Side-chain requirements of a minibinder against a Saccharothrix acyl carrier protein

Target, an acyl carrier protein from Saccharothrix: MSVEIVNAISTVIRELIPEYEGDIDLSSNFEEMGVDSLSRVDLVVALEREFSVTIPDSVLAELTTVGDLVAFVESAETAGSVAR

Starting design, a 94-residue minibinder: SLTEEQKRRIRRIMYLFMFIMSFLFRQKVEALPHSSMSLRELVREFKKYIRREKRRLIRKLRKRFGESEELEDMIEDFEDMVEDFEDFIDDVAN

A model of the two together, with the target as the first chain:
Amino acid sequence: MSVEIVNAISTVIRELIPEYEGDIDLSSNFEEMGVDSLSRVDLVVALEREFSVTIPDSVLAELTTVGDLVAFVESAETAGSVAR
Amino acid sequence: SLTEEQKRRIRRIMYLFMFIMSFLFRQKVEALPHSSMSLRELVREFKKYIRREKRRLIRKLRKRFGESEELEDMIEDFEDMVEDFEDFIDDVAN
Repeated sequence: MSVEIVNAISTVIRELIPEYEGDIDLSSNFEEMGVDSLSRVDLVVALEREFSVTIPDSVLAELTTVGDLVAFVESAETAGSVAR
Repeated sequence: SLTEEQKRRIRRIMYLFMFIMSFLFRQKVEALPHSSMSLRELVREFKKYIRREKRRLIRKLRKRFGESEELEDMIEDFEDMVEDFEDFIDDVAN
């Protein structure tokens, strides 16, 4: 579910960037939150484990907002469930 | 020394950096028709940006993984990748 994925992303970002004090929602921009390549790799590894998905780096590089990442994870879960 | 898992993680971080820079540059080029900035000016400013972001990433890698000869070799390779990208976008502007 979108809420479950958003909560997971928020939790991981809070751990990776404890100094970030703003809200984290679907419109939150990775660059503005300070989520650089190091943090993005950590984030995606956590999400791949929790949701049993694969997020290619080329896709990850082009995801701009939390909402973009949520949509990708939802799509990957659906595709993985069908293909099984 | 660095474990194999750490090396894989560092390589992934460095490649993702390059993917992100490539994507951002393409986006900025696509926005030029709506801007007073020339392609040459964009390339000049983007090279400053990527150099600054490269330095920040290198500092974080050293802090996260510790300083070692292995990490410094990987950083040297990374700096070469960034330099190659800078050369590429210079060629685009010419």

The site is mostly helical and mixes nonpolar and acidic side chains. Target L38, V41, L60 and A61 offer hydrophobic surface, accompanied by S37 and R40 and by the carboxylates of E31, D36, D42, D57 and E62. The starting binder meets it with R9, R12, I13, L16, F19, I20, F23 and R26 from helix 1, and K60 and R64 from helix 2. All structures and binding outcomes here come from computation rather than experiment. Every mutation is in the binder, and each variant is compared with the parent sequence, the best design up to that point.

1. L16I/F17K/F19Y, all in helix 1, underperforms the starting design in silico. I16 keeps the leucine's contacts with target S37, L60 and A61 but exchanges R40 for D57. K17 settles against target S37, which the phenylalanine only grazed, and Y19 shifts from target D57 to S58 while staying on A61. The packing is mostly rearranged, and no single mutation can be blamed.

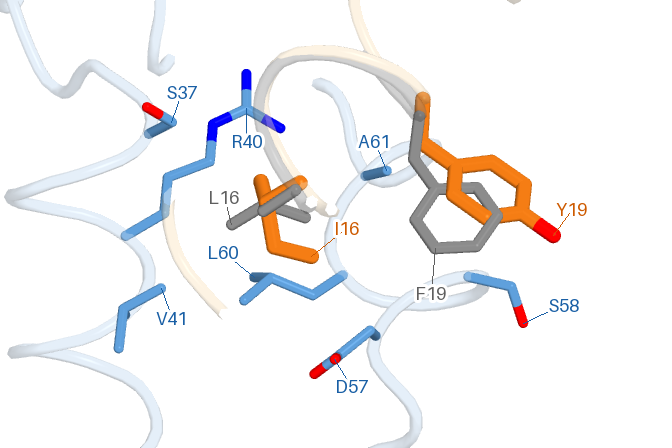
L16I and F19Y near target S37, R40, D57, S58 and A61, with old side chains gray, new ones orange and target residues blue. Only one of the repeated predictions is pictured each time, with dashes for its possible hydrogen bonds; the text goes by what most predictions agree on, which may be fewer bonds.

2. I13L gives a large predicted loss. In the parent sequence, I13 packs against target S37, L38 and V41, and its backbone hydrogen-bonds to S37. With leucine, the model cannot place the binder reliably. The two residues are isomers, so this part of the target probably selects for the shape of isoleucine, which branches closer to the backbone.

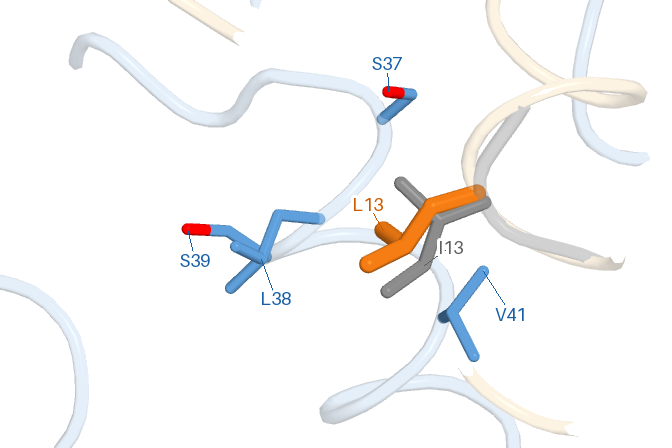
I13L laid onto the parent pose, beside target S37, L38 and V41.

3. R12M is far less likely to bind, by the model. Binder R12 lies against target V41 and D57 and forms salt bridges with E48 and D57. Methionine offers a long, flexible chain without the charge, and no dependable pose emerges. The positive end group therefore appears important at this acidic edge.

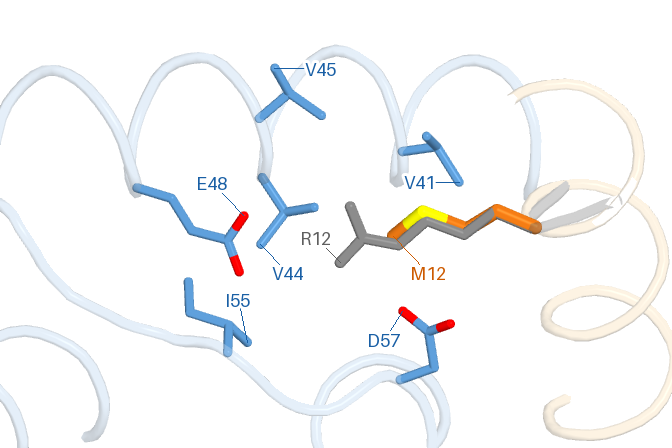
R12M superimposed on the parent pose, with target V41, E48 and D57.

4. F17T/F19M/K60V brings a predicted loss. T17 gains a hydrogen bond to target S37, and M19 keeps the contacts with target D57 and A61. On helix 2, V60 still touches target L38 but cannot replace the lysine's salt bridge to D36, while binder L16 leaves target R40. The missing charge pair is a plausible cause, though it is not tested alone.

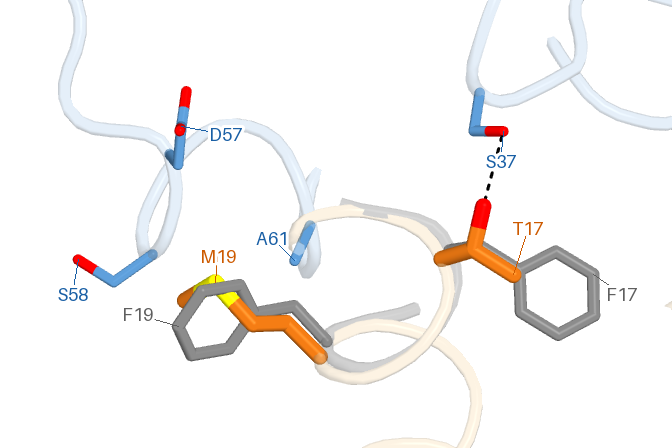
F17T and F19M with target S37, D57, S58 and A61.

5. Y49H, in helix 2, outperforms the parent sequence in silico. Tyrosine and histidine both make only marginal contact with target E31. Elsewhere, binder L57 comes to rest on target L38, while binder R12 loses its salt bridge to target E48 and binder L16 its contact with target R40. These shifts do not readily explain the gain. Y49H is carried forward into the new parent sequence.

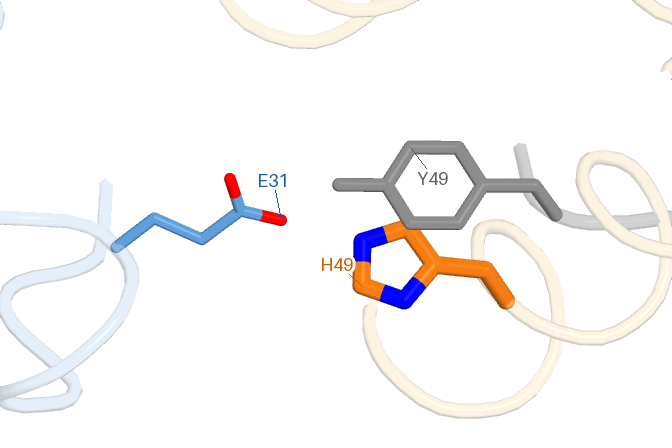
Y49H beside target E31.

6. R9Q/L16D/L57E produces a large predicted loss, and the complex has no trustworthy pose. The mutations remove the charge that pairs binder R9 with target D42, and put carboxylates where L16 covered target S37, L60 and A61 and where L57 met target L38. Burying charge is costly, especially against an acidic protein, so any of the three could contribute.

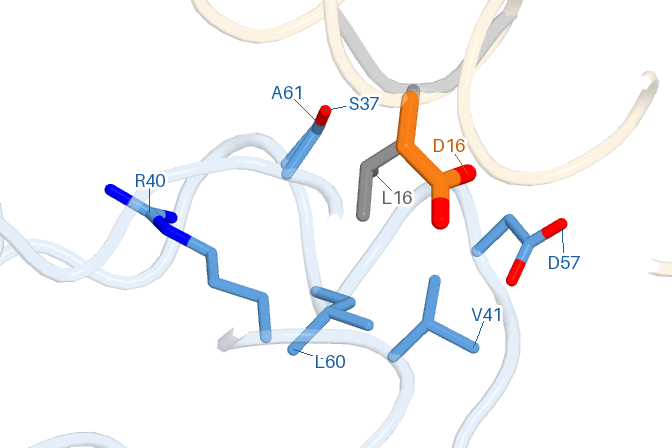
L16D placed on the parent pose, among target S37, R40, L60 and A61.

7. L16M/I20T/L61F is less likely to bind, by the model. M16 extends its reach to target R40, V41 and D57, but the smaller, polar T20 gives up the isoleucine's packing on target S37, R40 and A61. F61 loses a faint contact with target L38, and binder I13 its backbone hydrogen bond. Binder R9 and R12 gain contacts, including R12's salt bridge to target E48, yet these apparently do not compensate.

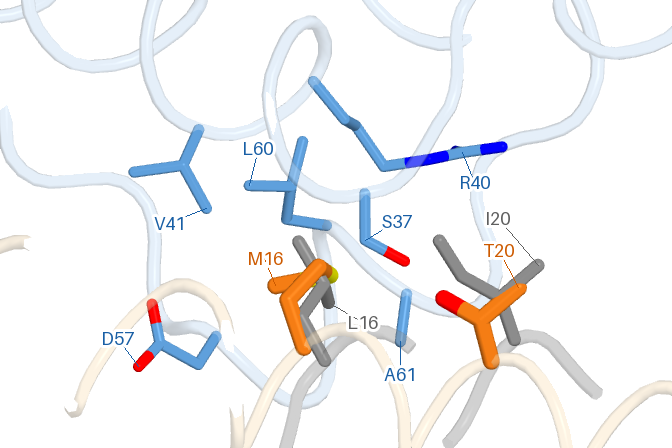
L16M and I20T against target S37, R40, V41 and A61.

8. F19M/L24I/L57A underperforms in silico. Position 19 moves from target A61 to D57, I24 largely withdraws from target E31, and A57 no longer reaches target L38. Thinner packing around the margin of the interface may account for the result.

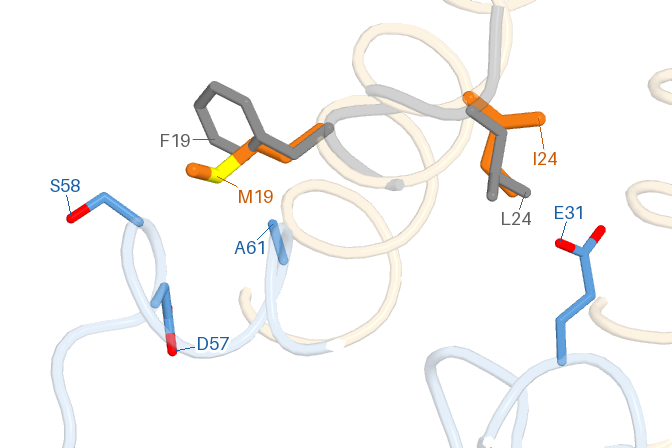
F19M and L24I with target E31, D57 and A61.

9. F23N/L57I/R64D leads to a large predicted loss. N23 trades ring packing on target E62 for a hydrogen bond to the backbone of A61, and I57 moves from target L38 to D36. Binder I20 loses target A61, although R12 and L16 gain contacts. The likeliest culprit is D64 on helix 2, which abolishes the salt bridge to target D42 and brings a negative charge toward an acidic patch, but the variant does not isolate it.

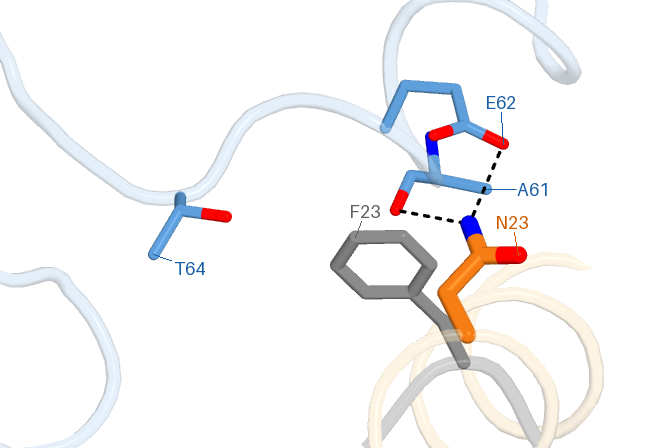
F23N near target A61, E62 and T64.

10. I13E/K60L/L61F falls far below the parent sequence in silico, with no reliable placement of the binder. E13 puts a charge where isoleucine fitted against target S37, L38 and V41, L60 cannot form the salt bridge to target D36, and F61 adds bulk at a position that only skimmed target L38. Given variant 2, the change at position 13 may be sufficient.

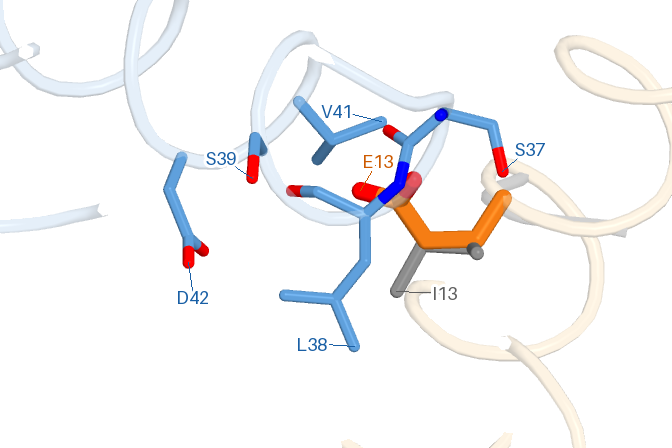
I13E laid onto the parent pose, near target S37, L38, V41 and D42.

11. L16F/F17Y/L57Q is much less likely to bind, by the model, and its pose is uncertain. A rigid ring may be too bulky for the space that binder L16 fills against target S37, L60 and A61. However, Y17 also adds a hydroxyl near target S37 and Q57 replaces a nonpolar partner of target L38, so the cause remains open.

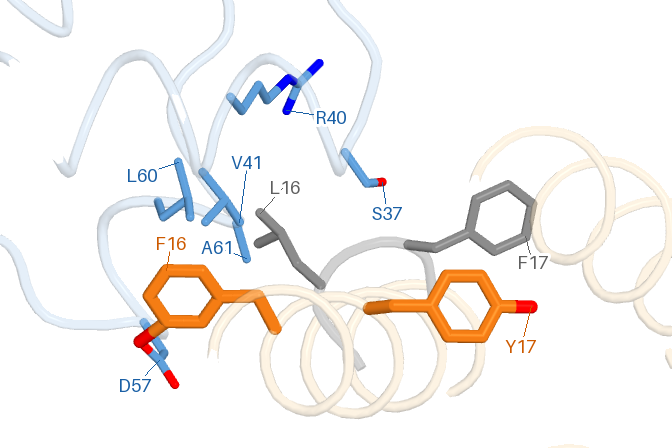
L16F and F17Y with target S37, R40, L60 and A61.

12. R12M/F19L/Q27H yields a large predicted loss and no convincing pose. Binder F19 touched target A61, and Q27 only brushed target T64. R12M, which removes the charge paired with target D57, had the same effect alone in variant 3, so little can be learned about its companions.

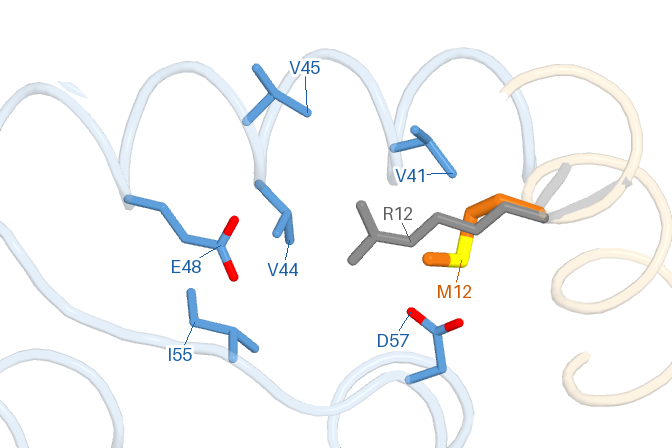
R12M overlaid on the parent pose, beside target V41, E48 and D57.

13. L61M, in helix 2, underperforms in silico. Both side chains scarcely reach target L38. Binder R12 even gains a salt bridge to target E48 and a hydrogen bond to the backbone of I55, and binder L16 regains target R40. The contacts do not explain the loss; leucine may instead help support the binder's own helices.

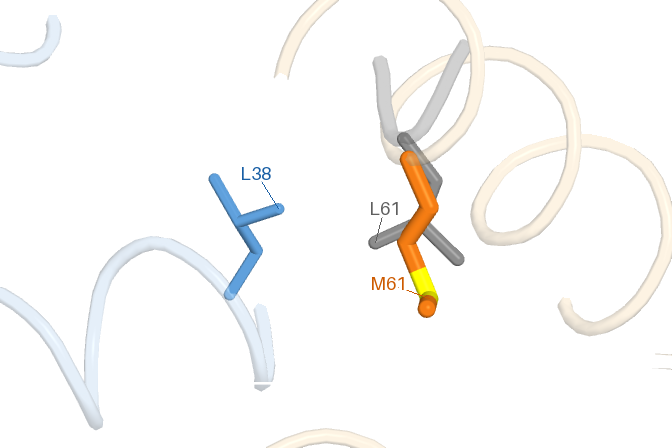
L61M next to target L38.

14. R9K/L24H/K60V shows a large predicted loss. K9 preserves the arginine's packing on target V41 and its salt bridge to D42. H24, however, loosens from target E31, V60 forfeits the salt bridge to target D36, and binder L57 leaves target L38. Binder R12, L16 and F19 pick up contacts without rescuing the variant. As in variant 4, removal of K60 accompanies a loss, which suggests that its charge matters.

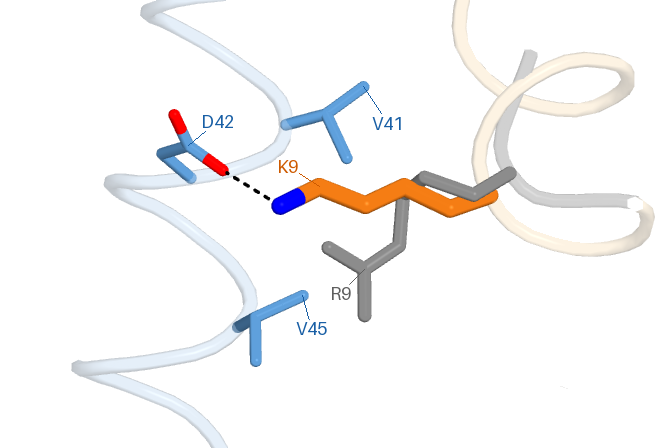
R9K with target V41, D42 and V45.

15. F17H/F19L/E67R gives a predicted gain. H17 remains at the fringe of target S37, L19 keeps the contact with target A61, and loop position 67 has no stable target contact before or after. Binder L57 comes off target L38, so added packing does not explain the result. Replacing glutamate with arginine may improve long-range attraction to the acidic target, but the contributions cannot be separated. All three mutations join Y49H in the parent sequence.

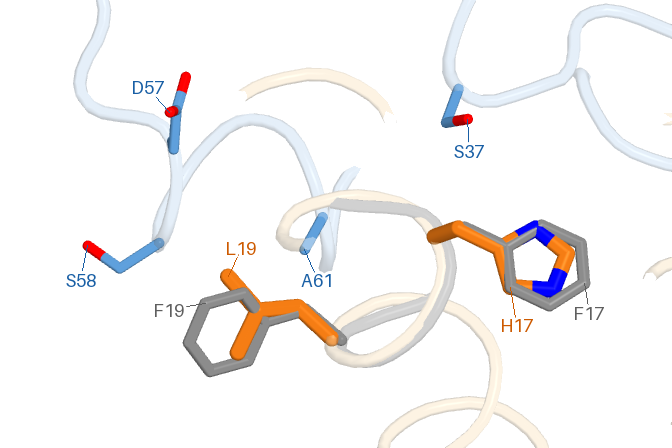
F17H and F19L near target S37, D57, S58 and A61.

16. H17T/L19N/I20V underperforms by a wide margin in silico. T17 hydrogen-bonds to target S37, but polar N19 and shorter V20 both retreat from target A61, and V20 also loosens from S37 and R40. Binder I13 loses its backbone hydrogen bond, L16 its contact with target D57 and R26 its salt bridge to target E62. Target R49 now pairs with binder E5 but lies near the like charge of binder R9. Reduced nonpolar bulk at positions 19 and 20 may unseat helix 1.

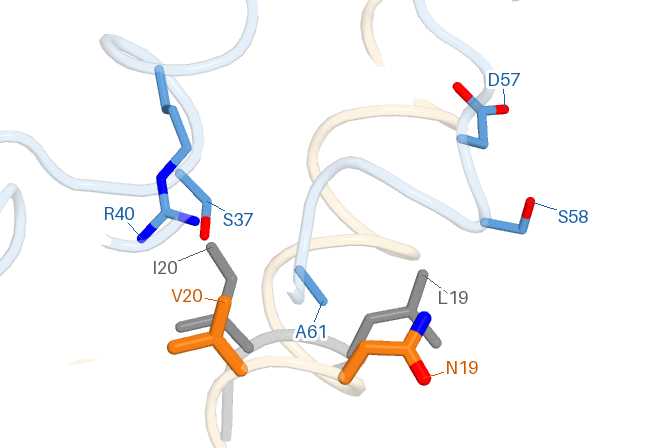
L19N and I20V facing target S37, R40 and A61.

17. R64K leaves predicted binding essentially unchanged. Lysine retains the salt bridge to target D42 and adds packing on L38, suggesting that either positive side chain serves here. The parent sequence keeps R64.

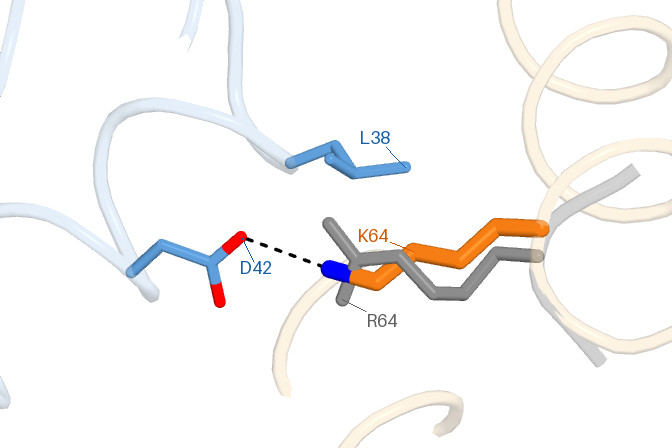
R64K with target L38 and D42.

18. I13N/H17F/L24F is far less likely to bind, by the model. N13 keeps the backbone hydrogen bond to target S37, still touches L38 and V41, and adds a hydrogen bond to the backbone of L38, but no longer packs on S37. Positions 17 and 24 stay peripheral, while binder K60 and R64 gain contact with target L38. A polar amide in this largely nonpolar spot is the probable liability, in keeping with the other substitutions of I13.

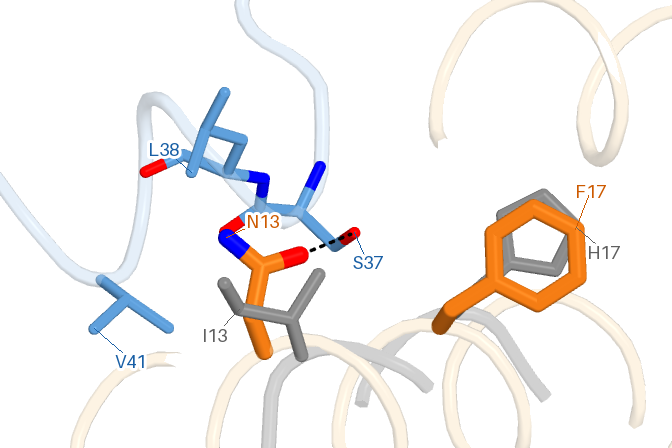
I13N and H17F beside target S37, L38 and V41.

The best design overall is variant 15, which differs from the start by F17H/F19L/Y49H/E67R. It far outperforms the starting design in silico, and its interface is predicted with confidence. In this final model, binder H49 hydrogen-bonds to target E31, a contact not seen when the mutation first appeared.

Final sequence: SLTEEQKRRIRRIMYLHMLIMSFLFRQKVEALPHSSMSLRELVREFKKHIRREKRRLIRKLRKRFGRSEELEDMIEDFEDMVEDFEDFIDDVAN

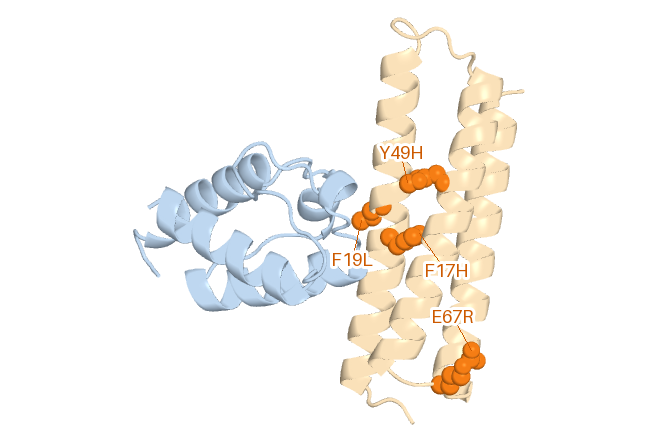
The whole final complex, with the target pale blue, the binder pale orange and the side chains that differ from the start as orange spheres.

For this target, the predictions favor a closely fitted nonpolar core on helix 1, bordered by positive charge. The core consists of binder I13 against target S37, L38 and V41, L16 against target S37, L60 and A61, and I20 against target S37, R40 and A61. Binder L19 and F23 extend it over target A61 and E62. Around it, binder R12 pairs with target D57, R9 and R64 with D42, K60 with D36, and R26 with E62, and lysine serves about equally at position 64. Single mutations give the firmest support to isoleucine at 13 and arginine at 12, and also favor histidine at 49 and leucine at 61. The other preferences rest on combined mutations or modelled contacts.

The predictions argue against reshaping position 13, placing polar or acidic residues in the core, enlarging position 16 to a ring, shrinking position 20, and removing or reversing the positive charges. An added hydrogen bond or a wider set of contacts does not by itself signal better predicted binding, since both appear in variants that fall behind their parent sequence.